The target is an AlpA family phage regulatory protein from Halieaceae; the sequence may be one domain of it.

Target sequence: MKNIQNSHASPGKSSELPAFISIKQLQAMLGGKSRSTINRWRNDGHLPPPIQIGANTVVWPLEEILQWRDSLIHGGA

The binder is a nanobody, numbered here sequentially along the chain shown rather than by an antibody scheme. Starting design: QVQLQESGGGLVQAGGSLRLSCAASGHTSSIRAMGWFRQAPGKEREFVGAIRWRDGSTSYADSVKDRFTISRDNAKNTVYLEMNNLKPEDTAVYYCAASRLIFKYLPRERFYNYWGQGTQVTVSS

In silico complex, binder last:
């Protein structure tokens, strides 16, 4: 396996936000940026590093992505 | 391929001051930020503060915000941690770290690519 996004909703699903997001979810959050753009930003240090959860599968902690996005808007904390 | 060397640690009395230095060498063009962490005996390593290389902006952990200052040498790949009004709870091994990430708020260890060996700071009462 595995398909973590599809396996099981937690009791906290009513909070509507997952603890980790996939590259597709990240693309959507960033206005539909391509996978190649995301990978370039990842390699160039423009994006918080992902967590590898499988041989070819990475996710990002949502909290880190939100803090990163907020820091772009406000010039950082 | 980046080496970090801390210096300036030692024994100091409570209320005193100490200045740590961290010199970076090697492929330093990849460094975008530098930070300080510390690890007290029996505790997990914790964030102290960081400075962004491009513009010198800084961020600090709440526990040190009014007492510690991070600066850098404009001409060198060196950052400083100036520690004032030191307390016994500041006793720790202090680590310098460098990141290739370009954003300002870098409190997590996993954000840092390179680490120094650490320097001991001991604050006696």
């Amino acid at each position: 396996m595995k398909n973590i996004q599809n396996s099981h909703a937690s009791p906290g699903k009513s909070s509507e936000l997952p603890a980790f997001i996939s590259i597709k979810q990240l693309q959507a959050m960033l206005g539909g940026k391509s996978r190649s753009t995301i990978n370039r930003w990842r390699n160039d240090g423009h994006l918080p590093p992902p967590i590898q959860i499988g041989a070819n599968t990475v996710v990002w902690p949502l909290e880190e992505i939100l803090q990163w996005r907020d820091s772009l808007i406000h010039g950082g904390a | 391929q980046v080496q970090l060397q801390e210096s300036g640690g030692g024994l100091v009395q409570a209320g005193g001051s100490l200045r740590l230095s961290c010199a970076a060498s090697g492929h330093t063009s990849s460094i975008r930020a530098m930070g300080w962490f510390r690890q007290a005996p029996g505790k997990e390593r914790e964030f102290v503060g960081a400075i962004r290389w491009r513009d010198g902006s800084t961020s600090y952990a709440d526990s040190v915000k009014d007492r510690f200052t991070i600066s850098r040498d404009n001409a060198k790949n060196t950052v400083y941690l100036e520690m004032n009004n030191l307390k016994p709870e500041d006793t720790a091994v202090y680590y310098c770290a460098a990141s290739r990430l370009i954003f300002k708020y870098l409190p997590r260890e996993r954000f840092y690519n390179y680490w120094g060996q650490g320097t001991q700071v001991t604050v006696s009462s």

Every structure and every change in binding described below is computed; none has been measured.

Trial 1 changes one residue in the binder's CDR1, Ser30 to Arg. It ranks about level with the starting design, which stays the best design so far. Ser30 has no steady contact with the target, and neither does the arginine that replaces it. A long, charged side chain probably adds little where it finds no partner.

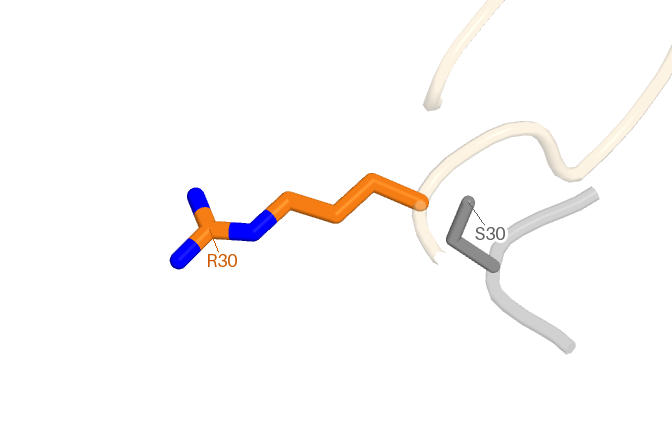
Close-up of Ser30 to Arg, with the old side chain gray, the new one orange and the target blue; no target residue is close enough to be drawn. Only one of the repeated predictions is pictured each time, with dashes for its possible hydrogen bonds; the description keeps to bonds found in a majority of the models.

Trial 2 makes two mutations in the binder's CDR3, Phe103 to Leu and Arg110 to Glu. The pair ranks worse than the best design so far and is not kept. Phe103 had packed on the target's Pro48 and Trp68. Arg110 had done several jobs: its side chain hydrogen-bonded to the backbone of Pro49 and Pro50, packed on Pro49 and Ile51, and formed a salt bridge with Glu64. The variant's pose is too uncertain to say what the new residues touch. A likely problem is charge, since Glu110 would put a negative group where a positive one had met Glu64, but the trial cannot separate the two mutations.

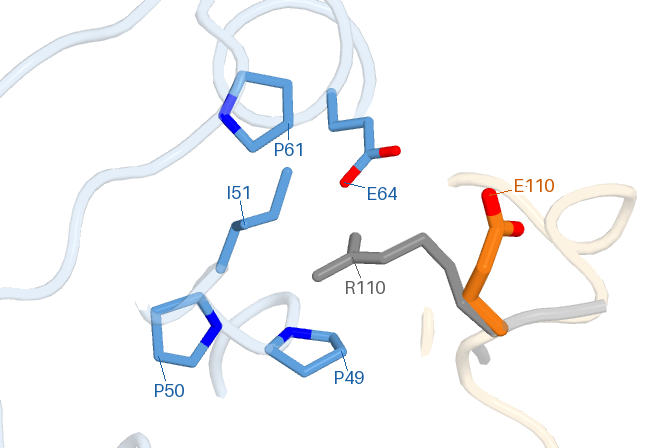
Close-up of Arg110 to Glu, the variant laid onto the earlier design's pose, near the target's Pro49, Pro50, Ile51, Pro61 and Glu64.

Trial 3 again alters CDR3, with Leu101 to Asn and Tyr105 to Arg. Predicted binding is weaker, so the starting design remains the best so far. Leu101 had packed on the target's Gly45 and Pro49, while Tyr105 made only slight contact with Gln67 and Ala77. No reliable pose emerges for the variant. Asparagine is polar and may suit the greasy spot beside Pro49 less well than leucine, though Tyr105 to Arg could also contribute.

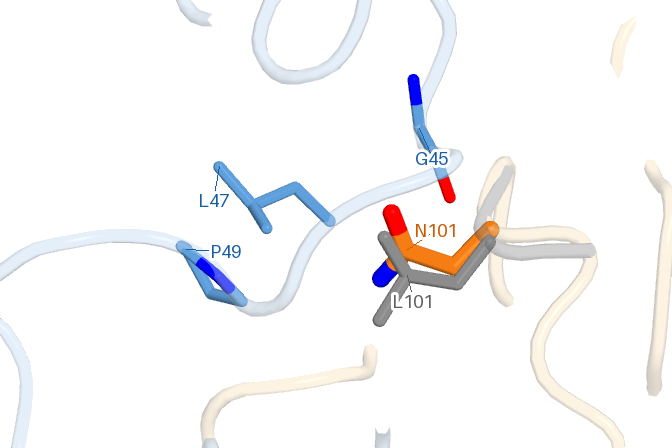
Close-up of Leu101 to Asn near the target's Gly45, Leu47 and Pro49.

Trial 4 combines Lys104 to His with Arg110 to Gln, both in CDR3. This variant scores below the best design so far and is set aside. Lys104 had only grazed the target's Gly75 and Ala77, whereas Arg110 had its hydrogen bonds, its packing and its salt bridge with Glu64. Glutamine is polar but uncharged, so it cannot form that salt bridge, which may explain much of the loss. The new contacts themselves cannot be read with confidence.

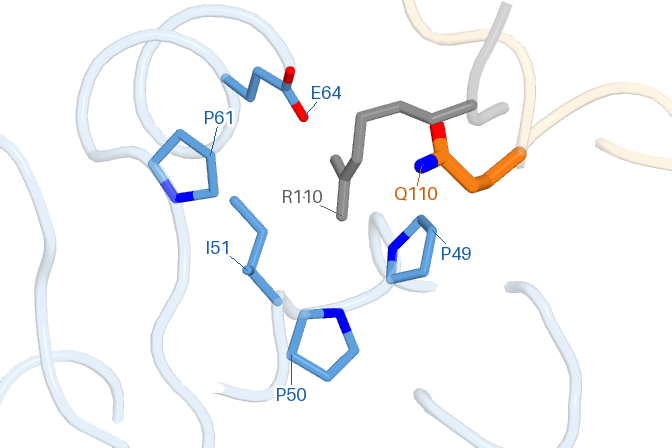
Close-up of Arg110 to Gln near the target's Pro49, Pro50, Ile51, Pro61 and Glu64.

Trial 5 pairs a CDR2 mutation, Arg52 to Lys, with a CDR3 mutation, Leu101 to Val. The pair is predicted to bind more weakly, and the starting design still leads. Arg52 had no steady contact with the target, and its replacement keeps the positive charge. Leu101 had packed on Gly45 and Pro49. Valine is also hydrophobic but smaller, so it may fill that space less well; with the pose unsettled, this remains a guess.

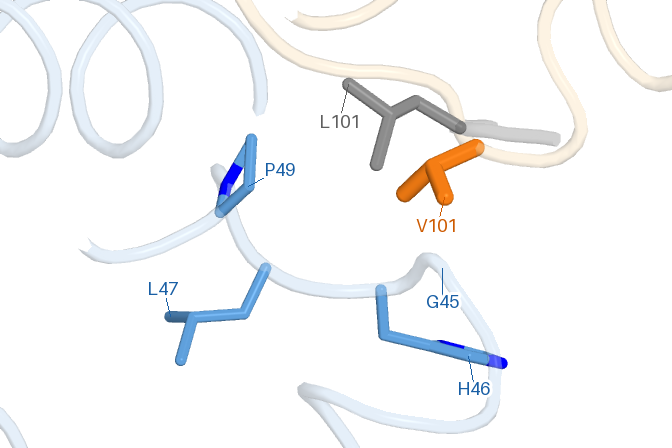
Close-up of Leu101 to Val, the variant laid onto the earlier design's pose, near the target's Gly45, His46, Leu47 and Pro49.

Trial 6 brings together Leu101 to Thr and Arg110 to Gly in CDR3. It ranks worse than the best design so far, which is unchanged. Leucine's packing on the target's Gly45 and Pro49 is at stake, as are arginine's links to Pro49, Pro50, Ile51 and Glu64. Glycine has no side chain with which to replace any of the latter, a plausible reason for the drop. Threonine, smaller and more polar than leucine, may add to it, but the model gives no dependable view of either residue.

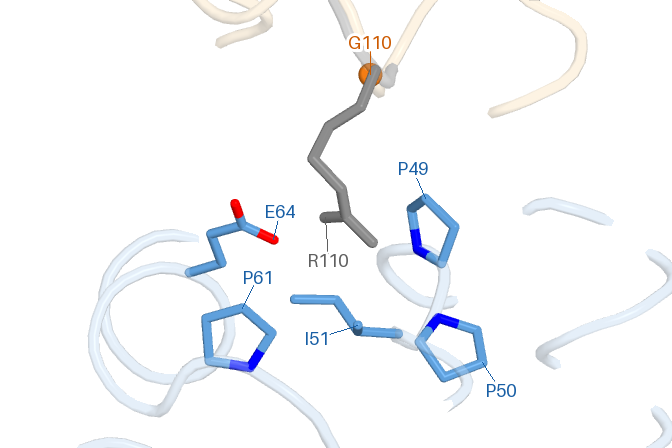
Close-up of Arg110 to Gly, the variant laid onto the earlier design's pose, near the target's Pro49, Pro50, Ile51, Pro61 and Glu64.

Trial 7 introduces Arg100 to Pro and Phe103 to Leu, both in CDR3. Predicted binding is stronger, and this variant becomes the best design so far. Arg100's side chain had hydrogen-bonded to the backbone of the target's Asn43; Pro100 gives that up and only brushes Gly45. At position 103, phenylalanine had packed on Pro48 and Trp68, while leucine packs on His46, Leu47 and Pro48. The fresh hydrophobic contact with Leu47 may help, but the contacts do not show how the gain divides between the two mutations.

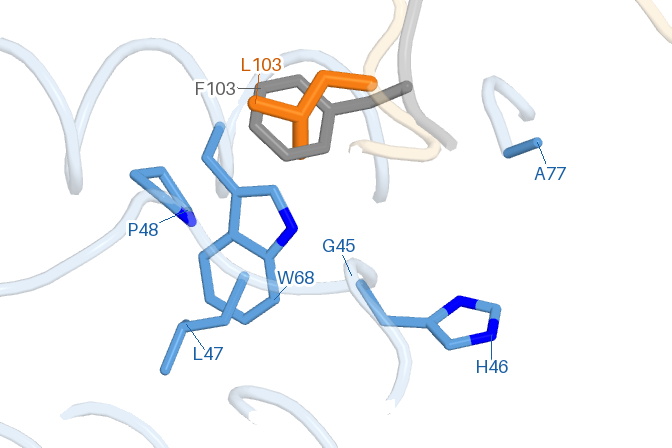
Close-up of Phe103 to Leu, the old binder laid onto the new pose, near the target's Gly45, His46, Leu47, Pro48, Trp68 and Ala77.

Trial 8 starts from that design and tries Pro100 to Gly with Leu103 to Ala. The result ranks far worse, so both mutations are dropped. Pro100 had little contact to lose, just a light touch on the target's Gly45. Leu103 had packed on His46, Leu47 and Pro48. Alanine is much smaller and probably leaves part of that surface uncovered, although a change in the loop at position 100 could matter too. The variant's own pose is not clear enough to decide.

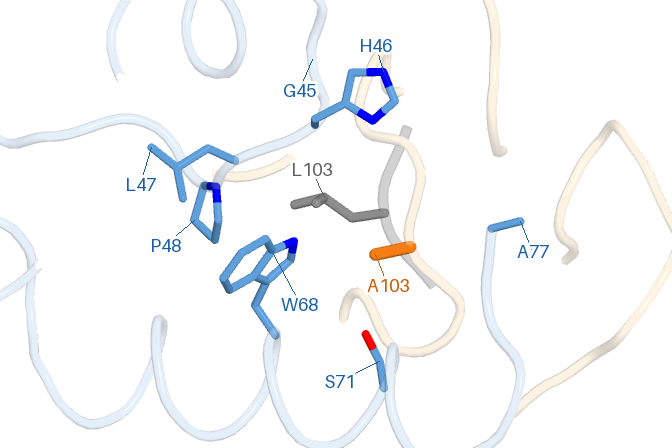
Close-up of Leu103 to Ala near the target's Gly45, His46, Leu47, Pro48, Trp68, Ser71 and Ala77.

Trial 9 makes a single mutation, Leu101 to Asn, in the best design so far. It is predicted to bind more tightly than nothing we would want to keep: it ranks worse, and the design is unchanged. Here the asparagine seen in trial 3 stands alone, so the drop belongs to this position. Leu101 packs on the target's Gly45 and Pro49, and swapping its hydrophobic side chain for a polar one likely costs that packing. The model offers no trustworthy pose to confirm it.

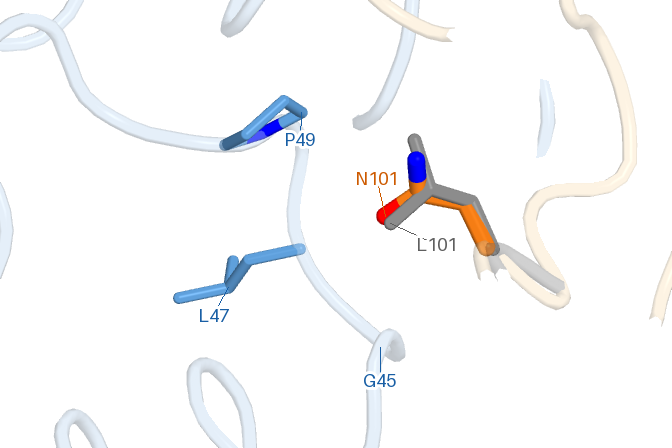
Close-up of Leu101 to Asn near the target's Gly45, Leu47 and Pro49.

Trial 10 restores the original aromatic residue, Leu103 to Phe, and adds Arg110 to Thr. The pair scores far below the best design so far and is not carried forward. Leu103 had packed on the target's His46, Leu47 and Pro48, and Arg110 had held the backbone of Pro49 and Pro50, packed on Pro49 and Ile51, and bridged to Glu64. Threonine is short and uncharged, so losing the salt bridge is a reasonable suspect. Without a settled pose, the part played by Phe103 stays open.

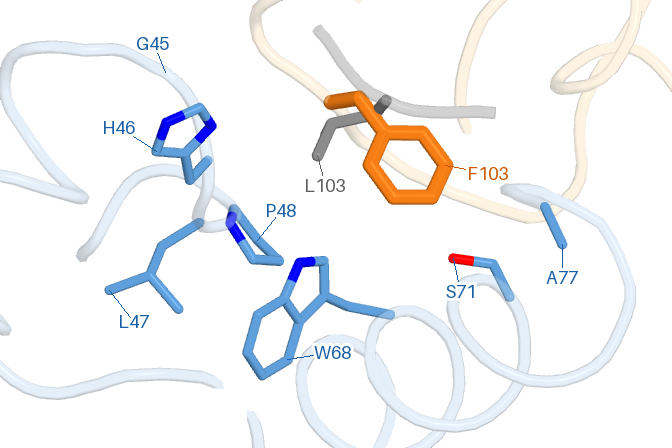
Close-up of Leu103 to Phe near the target's Gly45, His46, Leu47, Pro48, Trp68, Ser71 and Ala77.

Trial 11 changes one CDR3 residue, Ile102 to Arg. It ranks better and becomes the best design so far. Ile102 had packed on the target's His46 and shared a backbone-to-backbone hydrogen bond with Gly45. Arg102 keeps both, extends its packing to Gly45, and adds a side-chain hydrogen bond to the backbone of Asp44. The likely advantage is that arginine can pack and hydrogen-bond at once, whereas isoleucine's side chain can only pack. Because the mutation is alone, the predicted gain is its own.

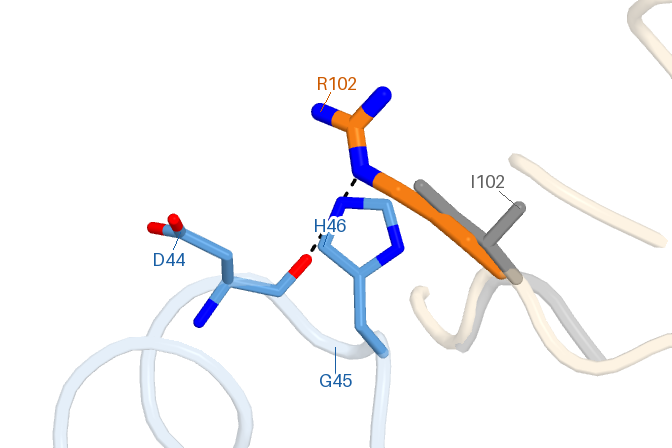
Close-up of Ile102 to Arg near the target's Asp44, Gly45 and His46.

Trial 12 replaces two more CDR3 residues, Arg108 to Phe and Phe111 to Leu. Together they are expected to reduce affinity, so the best design so far stands. Arg108 had formed salt bridges with the target's Glu63 and Glu64; Phe108 instead packs on Pro48, Glu64 and Gln67. Phe111 had packed on Pro48, Pro49 and Glu64, but Leu111 keeps only Pro49. The whole pose also shifts: Leu101 loses Pro49, and Arg102 loses its backbone hydrogen bond with Gly45 and its packing on His46. Leu103 and Lys104 pick up new contacts around Gly45, apparently without making up the difference. Which mutation drives the shift is unclear.

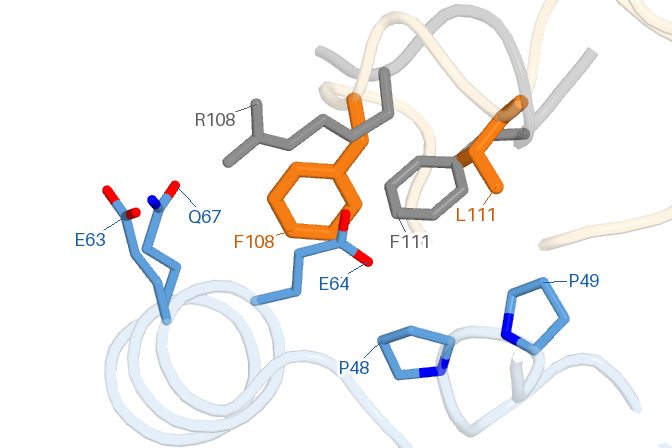
Close-up of Arg108 to Phe and Phe111 to Leu near the target's Pro48, Pro49, Glu63, Glu64 and Gln67.

Trial 13 tests Arg110 to Ser together with Phe111 to Gly. This variant ranks far worse and is discarded. Arg110 had hydrogen-bonded to the backbone of the target's Pro49, packed on Pro49 and Ile51, and bridged to Glu64, while Phe111 had covered Pro48, Pro49 and Glu64. Both replacements are small, and neither carries a charge, so the salt bridge and the aromatic packing are probably both lost. The uncertain pose leaves their separate costs unknown.

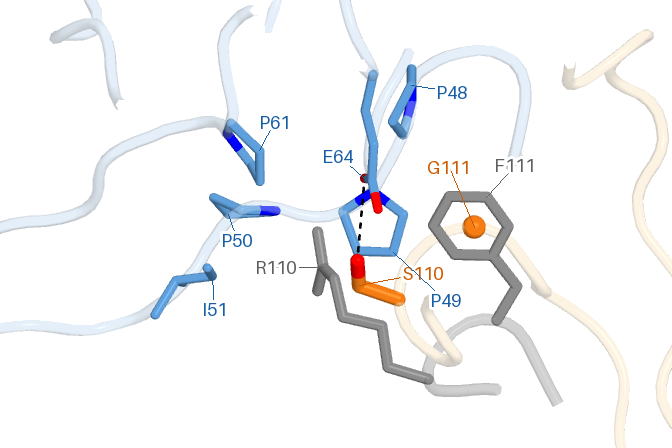
Close-up of Arg110 to Ser and Phe111 to Gly near the target's Pro48, Pro49, Pro50, Ile51, Pro61 and Glu64.

Trial 14 makes only Leu101 to Val. Predicted binding is much weaker, and the best design so far is kept. This isolates the valine from trial 5 and shows that it is costly by itself, at least in this version of the binder. Leucine packs on the target's Gly45 and Pro49; valine is hydrophobic too, so the loss is more likely a matter of size than of polarity. The variant's contacts cannot be read reliably.

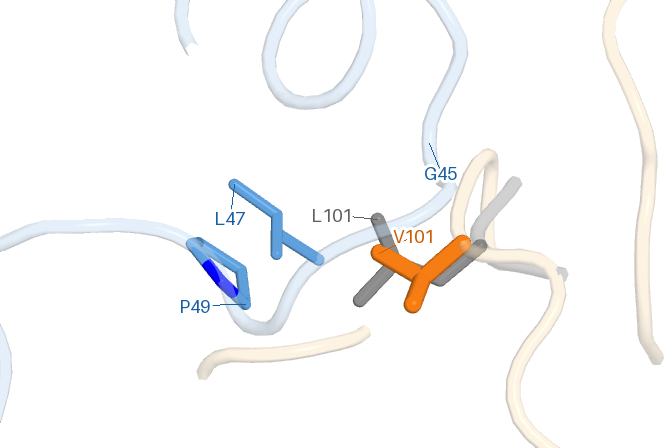
Close-up of Leu101 to Val near the target's Gly45, Leu47 and Pro49.

Trial 15 joins Leu103 to Arg with Tyr105 to Phe. The variant ranks worse than the best design so far and goes no further. Arg103 gives up leucine's packing on the target's His46, Leu47 and Pro48; in exchange it packs on Trp68 and Ala77 and hydrogen-bonds to Ser71. Phe105 packs on Gln67, just as Tyr105 did, while nearby Lys104 loses its packing on Gly75. The new polar contact may not repay the lost hydrophobic ones, though the two mutations are not tested apart.

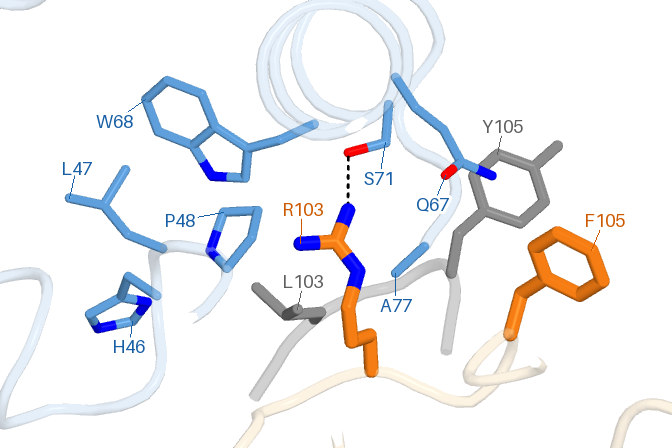
Close-up of Leu103 to Arg and Tyr105 to Phe near the target's His46, Leu47, Pro48, Gln67, Trp68, Ser71 and Ala77.

Trial 16 sets Leu103 to Phe beside Arg108 to Phe. It ranks far better and becomes the best design so far. Phe103 keeps leucine's packing on the target's His46, Leu47 and Pro48 and adds Trp68. Phe108 gives up arginine's salt bridges with Glu63 and Glu64 but packs on both residues and on Gln67. Lys104 loses its contact with Gly75. Larger aromatic surfaces may account for the gain, but the two mutations share the credit. Phe108 also appears in trial 12, which ranked worse, so its value may depend on its neighbors.

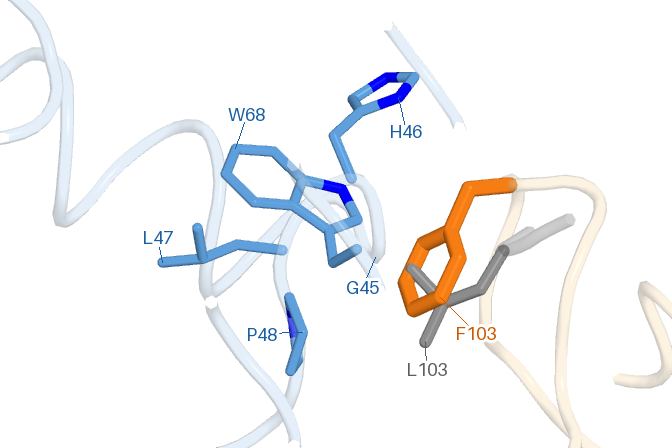
Close-up of Leu103 to Phe near the target's Gly45, His46, Leu47, Pro48 and Trp68.

Trial 17 moves to CDR2 with Thr58 to Arg. The ranking hardly moves, and the best design so far stays as it is. Neither threonine nor arginine makes steady contact with the target here. Lys104, over in CDR3, gains packing on Gly76, but this brings no clear predicted benefit. As with Ser30, an added positive charge seems to count for little without a partner.

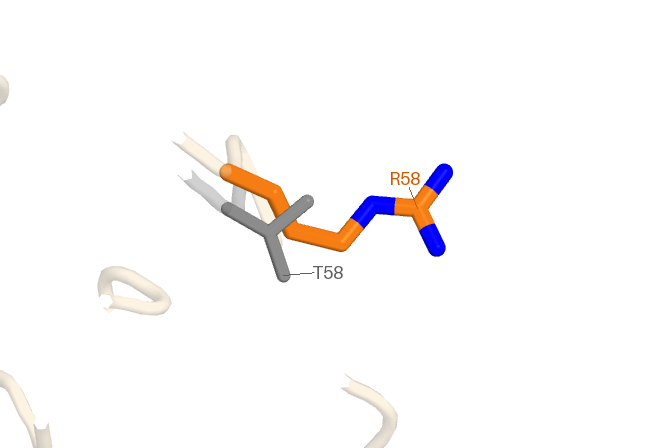
Close-up of Thr58 to Arg; no target residue is close enough to be drawn.

Trial 18 changes Phe108 to Asn and Arg110 to Gln. The pair is predicted to bind far more weakly and is rejected. Phe108 had packed on the target's Glu63, Glu64 and Gln67. Arg110 had hydrogen-bonded to the backbone of Pro49, packed on Ile51 and bridged to Glu64. Asparagine lacks the aromatic surface and glutamine lacks the charge, so both may contribute, but no clear pose shows what remains.

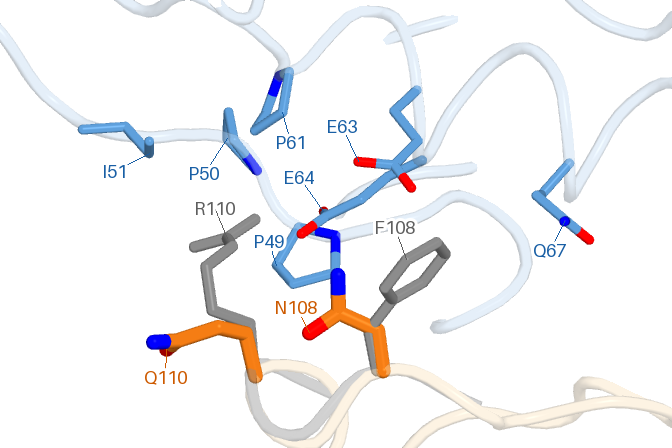
Close-up of Arg110 to Gln and Phe108 to Asn, the variant laid onto the earlier design's pose, near the target's Pro49, Pro50, Ile51, Pro61, Glu63, Glu64 and Gln67.

Trial 19 alters the same two positions, Phe108 to Glu and Arg110 to Pro. It too scores far below the best design so far, which is retained. Phe108's packing on the target's Glu63, Glu64 and Gln67 is at risk, along with Arg110's salt bridge and backbone hydrogen bond. Glu108 would bring a negative charge toward two glutamates, while Pro110 has no charge to offer Glu64. Repulsion and a lost salt bridge are therefore likely causes, though their shares cannot be separated.

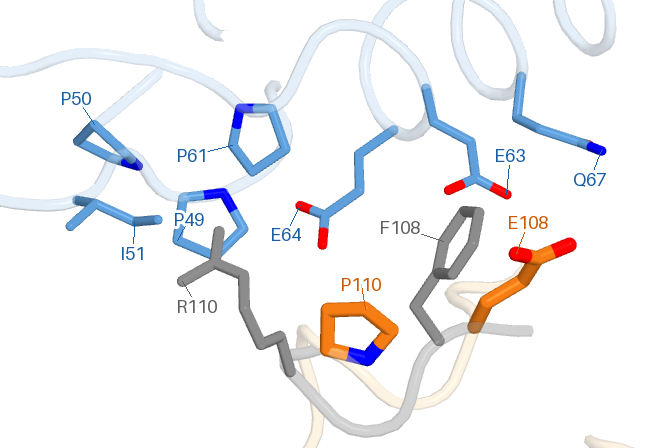
Close-up of Arg110 to Pro and Phe108 to Glu, the variant laid onto the earlier design's pose, near the target's Pro49, Pro50, Ile51, Pro61, Glu63, Glu64 and Gln67.

The overall best is the design from trial 16, which ranks far better than the start. It carries Arg100 to Pro, Ile102 to Arg and Arg108 to Phe, with position 103 back to its original phenylalanine. Final design: QVQLQESGGGLVQAGGSLRLSCAASGHTSSIRAMGWFRQAPGKEREFVGAIRWRDGSTSYADSVKDRFTISRDNAKNTVYLEMNNLKPEDTAVYYCAASPLRFKYLPFERFYNYWGQGTQVTVSS

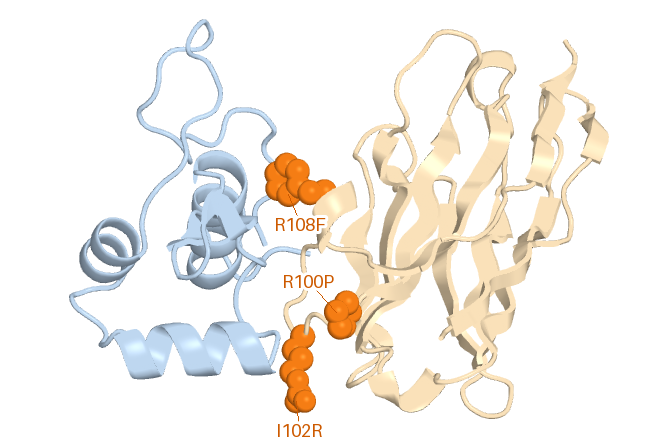
The whole final complex, with the target pale blue, the binder pale orange and the side chains that differ from the start shown as orange spheres.

What this target wants, as far as the predictions go, is a CDR3 that mixes hydrophobic packing with a few well-placed positive charges. The clearest lessons come from single mutations. Position 101 favors leucine against the target's Gly45 and Pro49: asparagine and valine each rank worse alone, and threonine does so in a pair. Position 102 favors arginine, which packs on Gly45 and His46 and reaches the backbone of Asp44.

Position 110 also appears to need arginine, for its salt bridge with Glu64 and its hold on Pro49 and Ile51. Glutamic acid, glutamine, glycine, threonine, serine and proline all accompany worse rankings there, but always beside another mutation, so the case is strong without being isolated.

Position 103 favors a sizeable hydrophobic residue over His46, Leu47 and Pro48. Both leucine and phenylalanine occur in improved designs, and phenylalanine also reaches Trp68; alanine and arginine appear only in pairs that rank worse. At position 108, phenylalanine serves the final design well, but it also appears in a weaker pair, so its benefit seems to depend on context. Position 111 probably wants to stay phenylalanine, since leucine and glycine both come with losses, again in pairs. Proline at position 100 belongs to an improved pair, yet its own effect is unknown.

The predictions advise against shrinking the hydrophobic residues at 101 and 103, against removing the positive charge at 110, and against placing a negative charge near Glu63 and Glu64. They also suggest that arginines at positions 30 and 58, away from any steady contact, bring little. The better investment is in the CDR3 residues that already touch the target.